The target was an archaeal TATA-box-binding protein, a transcription factor that recognizes promoter DNA.

Target sequence: MKRINFRIENIVASANLGMELDLYTLGKKLANVEYEPEQFPGAILKLRNPRASLLLFKNGKIICTGCRTEKEVRKAINQAVAILRKAQKK

The site was a surface of largely hydrophobic β-strands, bordered by loops carrying aromatic, polar and charged side chains. The binder was an antibody Fv.

Starting design: VH: EVQLQQSGPGLVKPSQTLSLTCAISGDSIDSEMAAWNWIRQSPSRGLEWLGRTIKLYKLVNDYAVSVKSRITINPDTSKNQFSLQLNSVTPEDTAVYYCARGPFDPELGNIDLGLDVWGQGTMVTVSS VL: QAVVTQPASVSGSPGQSITISCTGTSSDVEYFEYVSWYQQHPGKAPKLIIYEDSKRPSGISYRFSGSKSGNTASLTISGLQAEDEANYYCSSGDLKISFGGGTKVTVL

All structures and binding outcomes here were computational predictions, and none was measured. Residues were numbered sequentially along each chain, without an antibody numbering scheme. Each variant was built from and compared with the working design, meaning the best one up to that point.

## Variant 1

Heavy-chain Lys55→Tyr/Tyr57→Pro changed two CDR-H2 residues. Lys55 had no stable target contact, while Tyr57 lay against target Phe40, Ile44, Ser53 and Leu55 and hydrogen-bonded to the serine. The variant was predicted to bind about as well as the starting design and was not kept. The pose shifted, Tyr55 found no lasting partner, and Pro57 retained target Phe40 and Ile44, perhaps the more important of the old contacts.

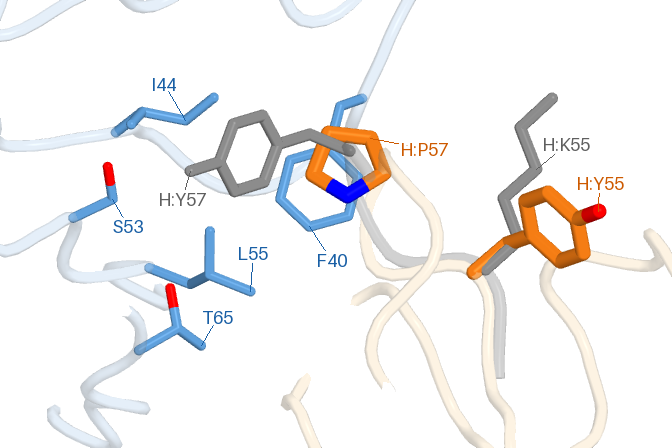
Heavy-chain Lys55→Tyr/Tyr57→Pro with target Phe40, Ile44, Ser53 and Leu55, showing old side chains in gray, new ones in orange and target residues in blue. Throughout, dashed lines are the polar contacts of just the one model drawn; the discussion ignores those that don't recur across predictions.

## Variant 2

Heavy-chain Tyr57→Pro/Leu108→Asn paired the same proline with a CDR-H3 mutation. Leu108 had touched target Lys58 and Asn59, with a backbone hydrogen bond to the latter. Predicted binding improved, and this became the working design. In a shifted pose, Pro57 again met target Phe40 and Ile44, while Asn108 kept the contact and bond with target Asn59. An amide may have suited that polar loop better than leucine, though neither mutation was tried alone.

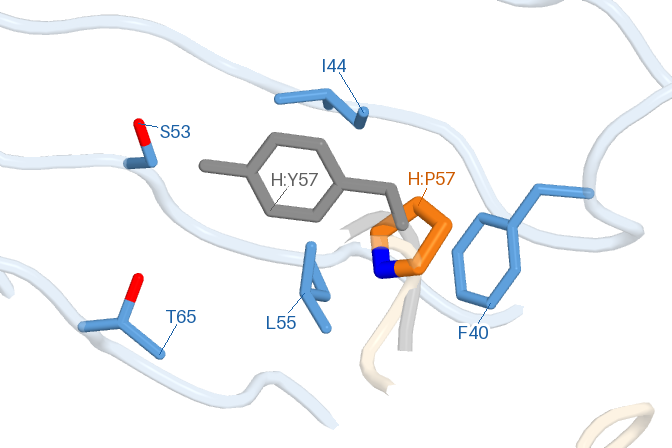
Heavy-chain Tyr57→Pro with target Phe40, Ile44, Ser53 and Leu55.

## Variant 3

Heavy-chain Gly109→Val replaced a CDR-H3 glycine that made a backbone hydrogen bond to target Lys61. The variant was expected to associate far less readily than the working design and was dropped. It could not be placed reliably on the target. A branched side chain probably crowded this close approach or disfavored a backbone shape open to glycine.

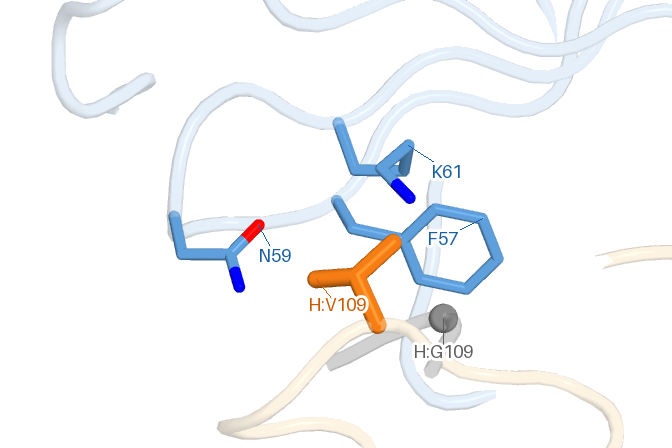
Heavy-chain Gly109→Val with target Phe57, Asn59 and Lys61.

## Variant 4

Heavy-chain Lys58→Arg altered a CDR-H2 residue with no consistent target contact. The computed effect on binding was negligible, and lysine stayed. Arginine did not engage the target either, so exchanging one positive side chain for another apparently mattered little.

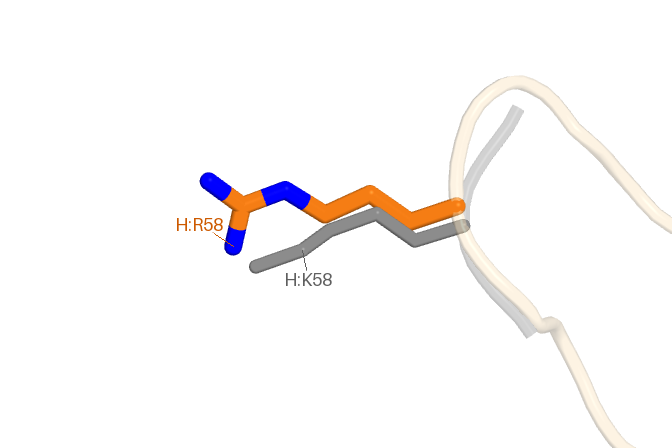
Heavy-chain Lys58→Arg, with no target residue near enough to draw.

## Variant 5

Heavy-chain Glu32→Leu/Met33→Ser changed CDR-H1, where Glu32 grazed target Gln39 and Met33 had no regular partner. With both applied, modelled binding strengthened, and they were carried forward. Leu32 settled against target Phe40, while Ser33 made no stable contact. Covering the aromatic ring with a hydrophobic side chain was a plausible benefit, but the two contributions were not separated.

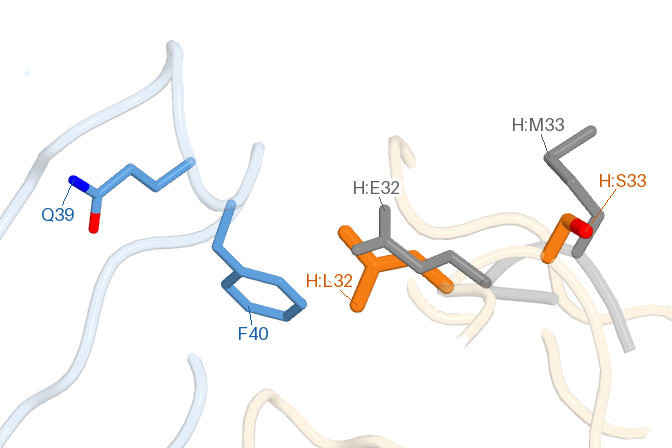
Heavy-chain Glu32→Leu/Met33→Ser with target Gln39 and Phe40.

## Variant 6

Heavy-chain Leu32→Ala/Leu56→Pro removed the leucines resting on target Phe40 and Leu55, respectively. The prediction was for much weaker binding, and the pair was discarded. No dependable pose emerged. Alanine may have been too short to reach the ring, and a second consecutive proline may have distorted CDR-H2.

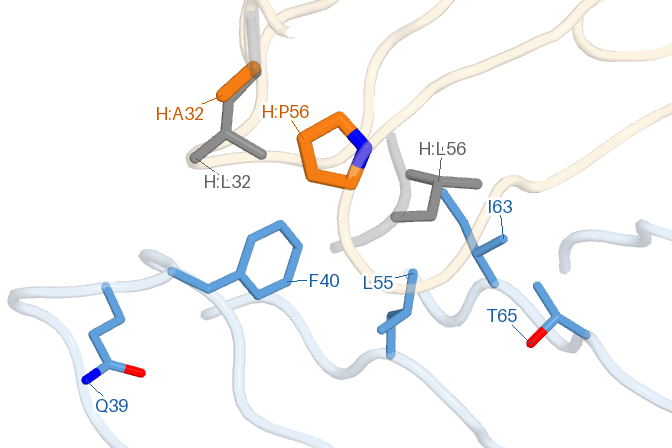
Heavy-chain Leu32→Ala/Leu56→Pro laid onto the earlier design's pose, with target Gln39, Phe40 and Leu55.

## Variant 7

Heavy-chain Leu56→Arg/Val60→Asn made two CDR-H2 positions polar. Leu56 had leaned on target Leu55, and Val60 had brushed target Asn10 and Val12. Versus the working design, this was predicted to be a far weaker binder, and it was set aside. Its placement was uncertain. Burying a charge against hydrophobic strands was a likely cost, although the asparagine could also have contributed.

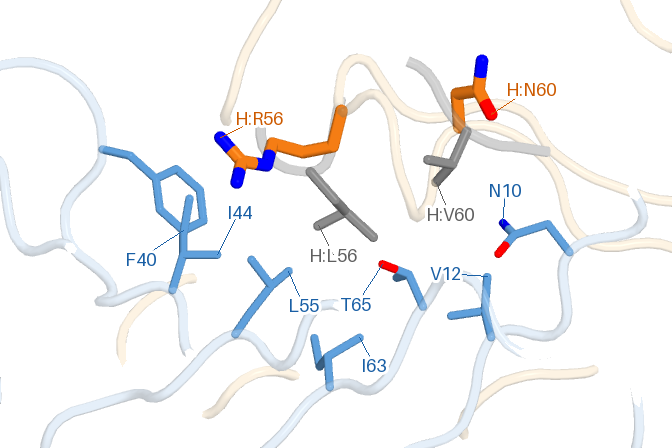
Heavy-chain Leu56→Arg/Val60→Asn laid onto the earlier design's pose, with target Asn10, Val12 and Leu55.

## Variant 8

Heavy-chain Leu56→Pro/Glu107→Lys replaced the leucine on target Leu55 and a CDR-H3 glutamate then lying against target Pro41. Computed binding deteriorated sharply, and neither mutation was kept. There was no trustworthy pose from which to read contacts. The proline, shared with variant 6, was one suspect. The charge reversal was another, since Glu107 had formed a salt bridge with target Lys58 in the starting design.

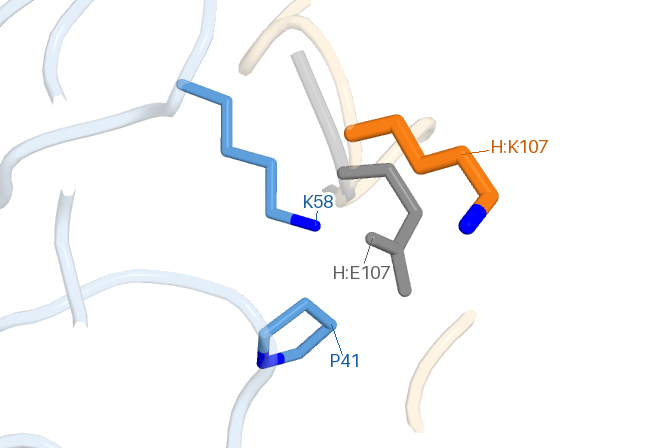
Heavy-chain Glu107→Lys with target Pro41 and Lys58.

## Variant 9

Heavy-chain Pro57→Leu exchanged the proline that sat against target Phe40 and Ile44. The variant was expected to associate less readily, so proline remained. Leu57 touched target Ile44 and Leu55 but no longer Phe40. Both tyrosine and proline had reached that ring, which suggested that it was the more useful partner for this position.

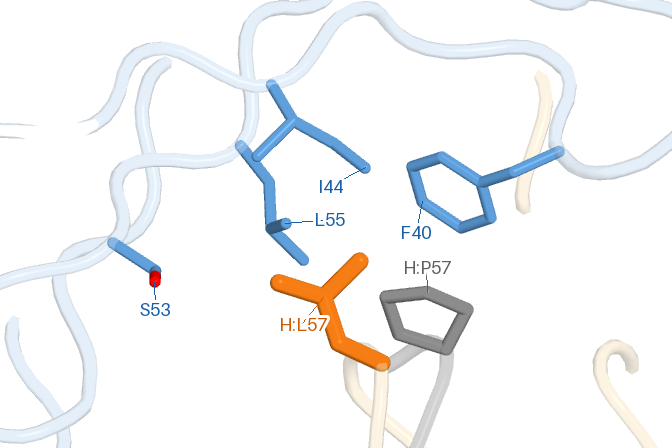
Heavy-chain Pro57→Leu with target Phe40, Ile44 and Leu55.

## Variant 10

Light-chain Asp94→Glu lengthened a CDR-L3 side chain that hydrogen-bonded to target Ser14 and formed a salt bridge with target Lys61. The predicted effect was roughly neutral, and aspartate was retained. Glutamate preserved both interactions, so either acid seemed to serve. Elsewhere, heavy-chain Lys58 came close to the like charge of target Lys46.

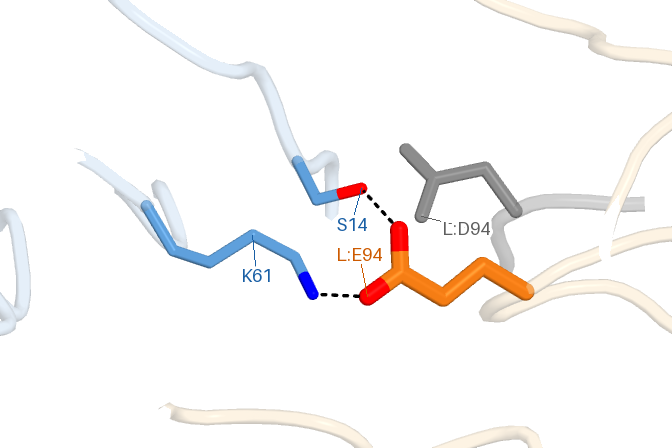
Light-chain Asp94→Glu with target Ser14 and Lys61.

## Variant 11

This variant combined heavy-chain Asn61→Ser/light-chain Leu95→Arg. The asparagine had a backbone hydrogen bond to target Asn10, and the leucine covered target Val12, Ala13 and Ser14. Modelled binding persisted almost unchanged, and the working design stood.

The pose moved, with Ser61 skimming target Ile8, Glu9 and Asn10, and Arg95 touching target Ala13 and forming a salt bridge with target Glu70. Heavy-chain Phe104 reached target Ile63, but target Lys61 lost its bonds to heavy-chain Gly109 and light-chain Asp94. The gains and losses may have cancelled.

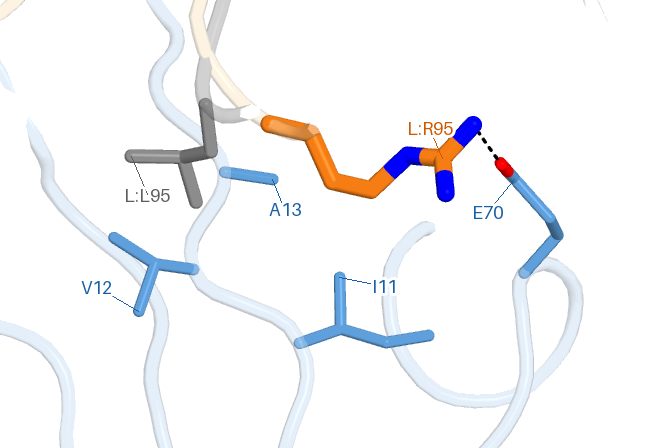
Light-chain Leu95→Arg with target Val12, Ala13 and Glu70, the old binder laid onto the new pose.

## Variant 12

Heavy-chain Leu56→Phe/light-chain Asp94→Arg enlarged the residue on target Leu55 and reversed the charge facing target Ser14 and Lys61. On this prediction, binding became much weaker, and the pair was rejected. Phe56 contacted target Leu55 and Ile63, while Arg94 rested on target Ser14 without the former hydrogen bond or salt bridge. Heavy-chain Leu32 also left target Phe40. Both the added bulk and the lost charge pairing could have hurt.

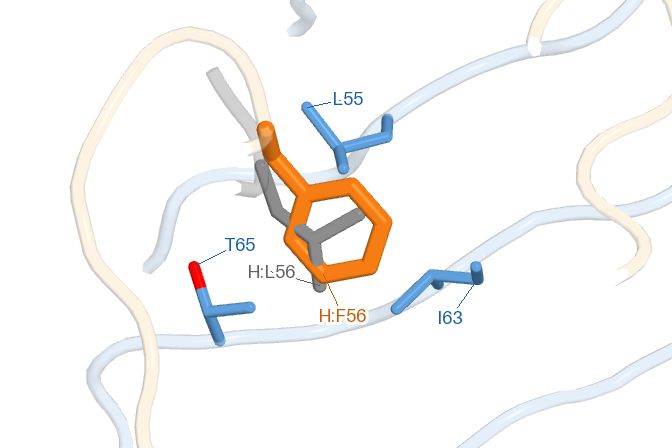
Heavy-chain Leu56→Phe with target Leu55, Ile63 and Thr65.

## Variant 13

Heavy-chain Leu56→Phe was next made alone, again replacing the leucine on target Leu55. It was predicted to be a far weaker binder than the working design and was not adopted. The pose shifted, taking Phe56 to target Phe40 and Phe57. Heavy-chain Lys58 gained target Ile44 and Leu55, and heavy-chain Leu59 also met the latter. However, heavy-chain Leu32, Pro57 and Asp62 lost target Phe40, Ile44 and Val12, respectively. The ring apparently did not fit where leucine had, so hydrophobicity alone was not enough.

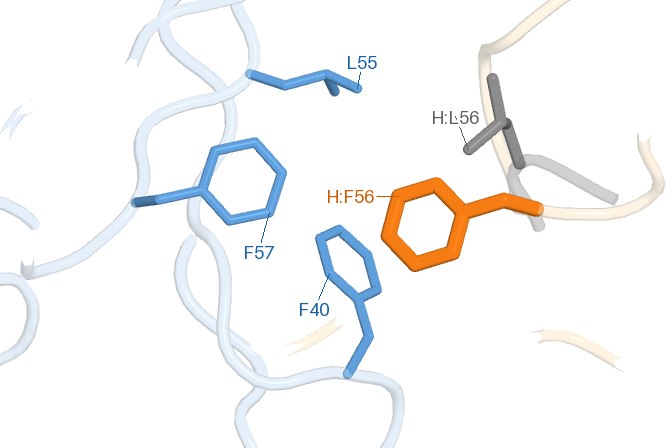
Heavy-chain Leu56→Phe with target Phe40, Leu55 and Phe57, the old binder laid onto the new pose.

## Variant 14

Heavy-chain Lys55→Tyr returned on its own, at a position still lacking a stable target contact. Predicted binding improved, and the tyrosine joined the working design. It made no lasting contact either, so contacts did not explain the gain. Its presence in the neutral variant 1 suggested that its value depended on the rest of the sequence.

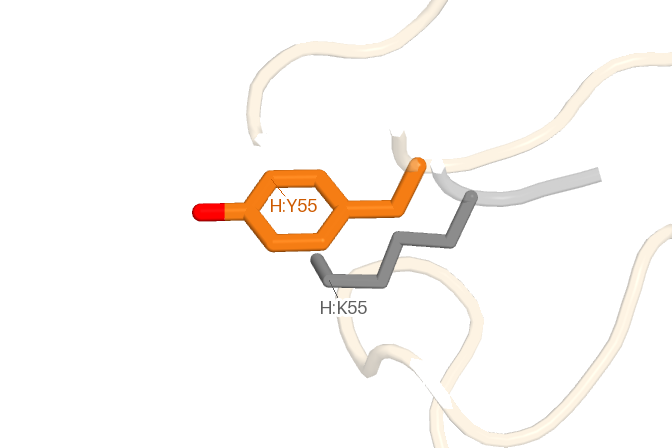
Heavy-chain Lys55→Tyr, with no target residue near enough to draw.

## Variant 15

Heavy-chain Asp30→Thr/Pro103→Ile changed residues in CDR-H1 and CDR-H3, neither in regular contact with the target. The variant was expected to associate more readily, and both mutations were kept. The new residues also lacked stable contacts, but heavy-chain Leu56 now reached target Phe40, and heavy-chain Lys68 lay against target Glu9. An indirect adjustment of loop shape was plausible, though it could not be assigned to either mutation.

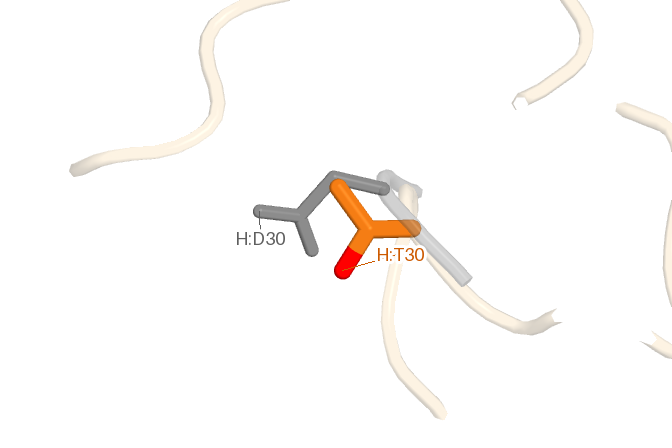
Heavy-chain Asp30→Thr, with no target residue near enough to draw.

## Variant 16

Heavy-chain Asn108→His/Gly109→Trp put two rings into CDR-H3, where the old residues hydrogen-bonded to target Asn59 and Lys61, respectively. The computed effect was strongly unfavorable, and the working design was left as it was. No reliable pose was found. As in variant 3, a bulky replacement for glycine probably obstructed the close backbone approach, while the histidine's share remained unknown.

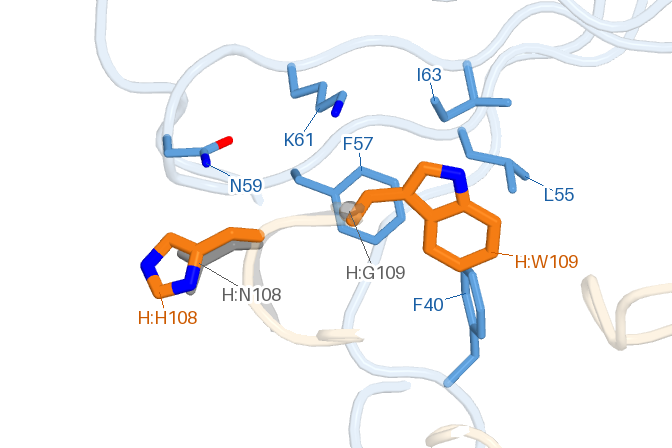
Heavy-chain Asn108→His/Gly109→Trp with target Phe57, Asn59, Lys61 and Ile63.

## Variant 17

Heavy-chain Asn61→Glu added a charge at a CDR-H2 position that by then only grazed target Val12. With it applied, modelled binding stayed about the same, and asparagine was kept. Glu61 lightly touched target Asn10 and Val12, and heavy-chain Asn108 lost a hydrogen bond to target Asn59. The mutated position seemed too peripheral to matter much.

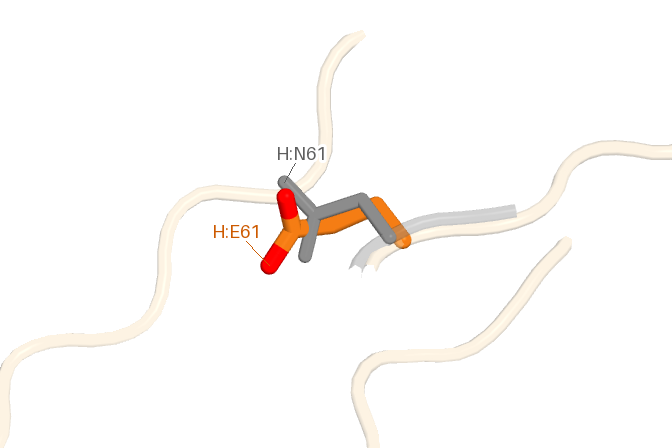
Heavy-chain Asn61→Glu, with no target residue near enough to draw.

## The final design

The best design overall was variant 15, which carried heavy-chain Asp30→Thr/Glu32→Leu/Met33→Ser/Lys55→Tyr/Tyr57→Pro/Pro103→Ile/Leu108→Asn and an unchanged light chain. It was predicted to bind far better than the starting design, with a confidently modelled interface.

Final design: VH: EVQLQQSGPGLVKPSQTLSLTCAISGDSITSLSAAWNWIRQSPSRGLEWLGRTIYLPKLVNDYAVSVKSRITINPDTSKNQFSLQLNSVTPEDTAVYYCARGIFDPENGNIDLGLDVWGQGTMVTVSS VL: QAVVTQPASVSGSPGQSITISCTGTSSDVEYFEYVSWYQQHPGKAPKLIIYEDSKRPSGISYRFSGSKSGNTASLTISGLQAEDEANYYCSSGDLKISFGGGTKVTVL

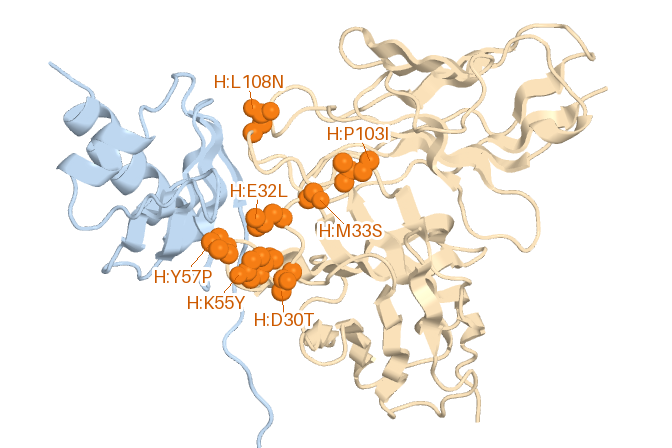
The whole final complex, with the target in pale blue, the binder in pale orange and side chains that differ from the start as orange spheres.

## What the predictions favored

The predictions favored modestly sized hydrophobic side chains around target Phe40, Ile44 and Leu55. Heavy-chain Leu32, Leu56 and Pro57 all converged on the phenylalanine, and every variant that replaced Leu56 fared far worse. Further packing came from heavy-chain Pro106 and Glu107 on target Pro41, heavy-chain Ile111 on target Ile63, heavy-chain Val60 on target Thr65, and light-chain Leu95 on target Val12 and Ala13.

At the loop bearing target Asn59 and Lys61, they favored compact polar partners and a close backbone approach: heavy-chain Asn108, Gly109 and Asn110, with either acid at light-chain position 94. The heavy-chain framework also took part, with Asp62 on target Val12, Tyr63 on target Arg7, and Lys68 bonding to target Arg7 and Glu9. Positions without direct contacts could matter too, as heavy-chain Tyr55 showed.

The changes to avoid, on single-mutation evidence, were phenylalanine at heavy-chain position 56, leucine at 57 and a bulky side chain such as valine at 109. Paired mutations also cautioned, less conclusively, against proline or arginine at heavy-chain position 56 and against positive charges at heavy-chain position 107 or light-chain position 94.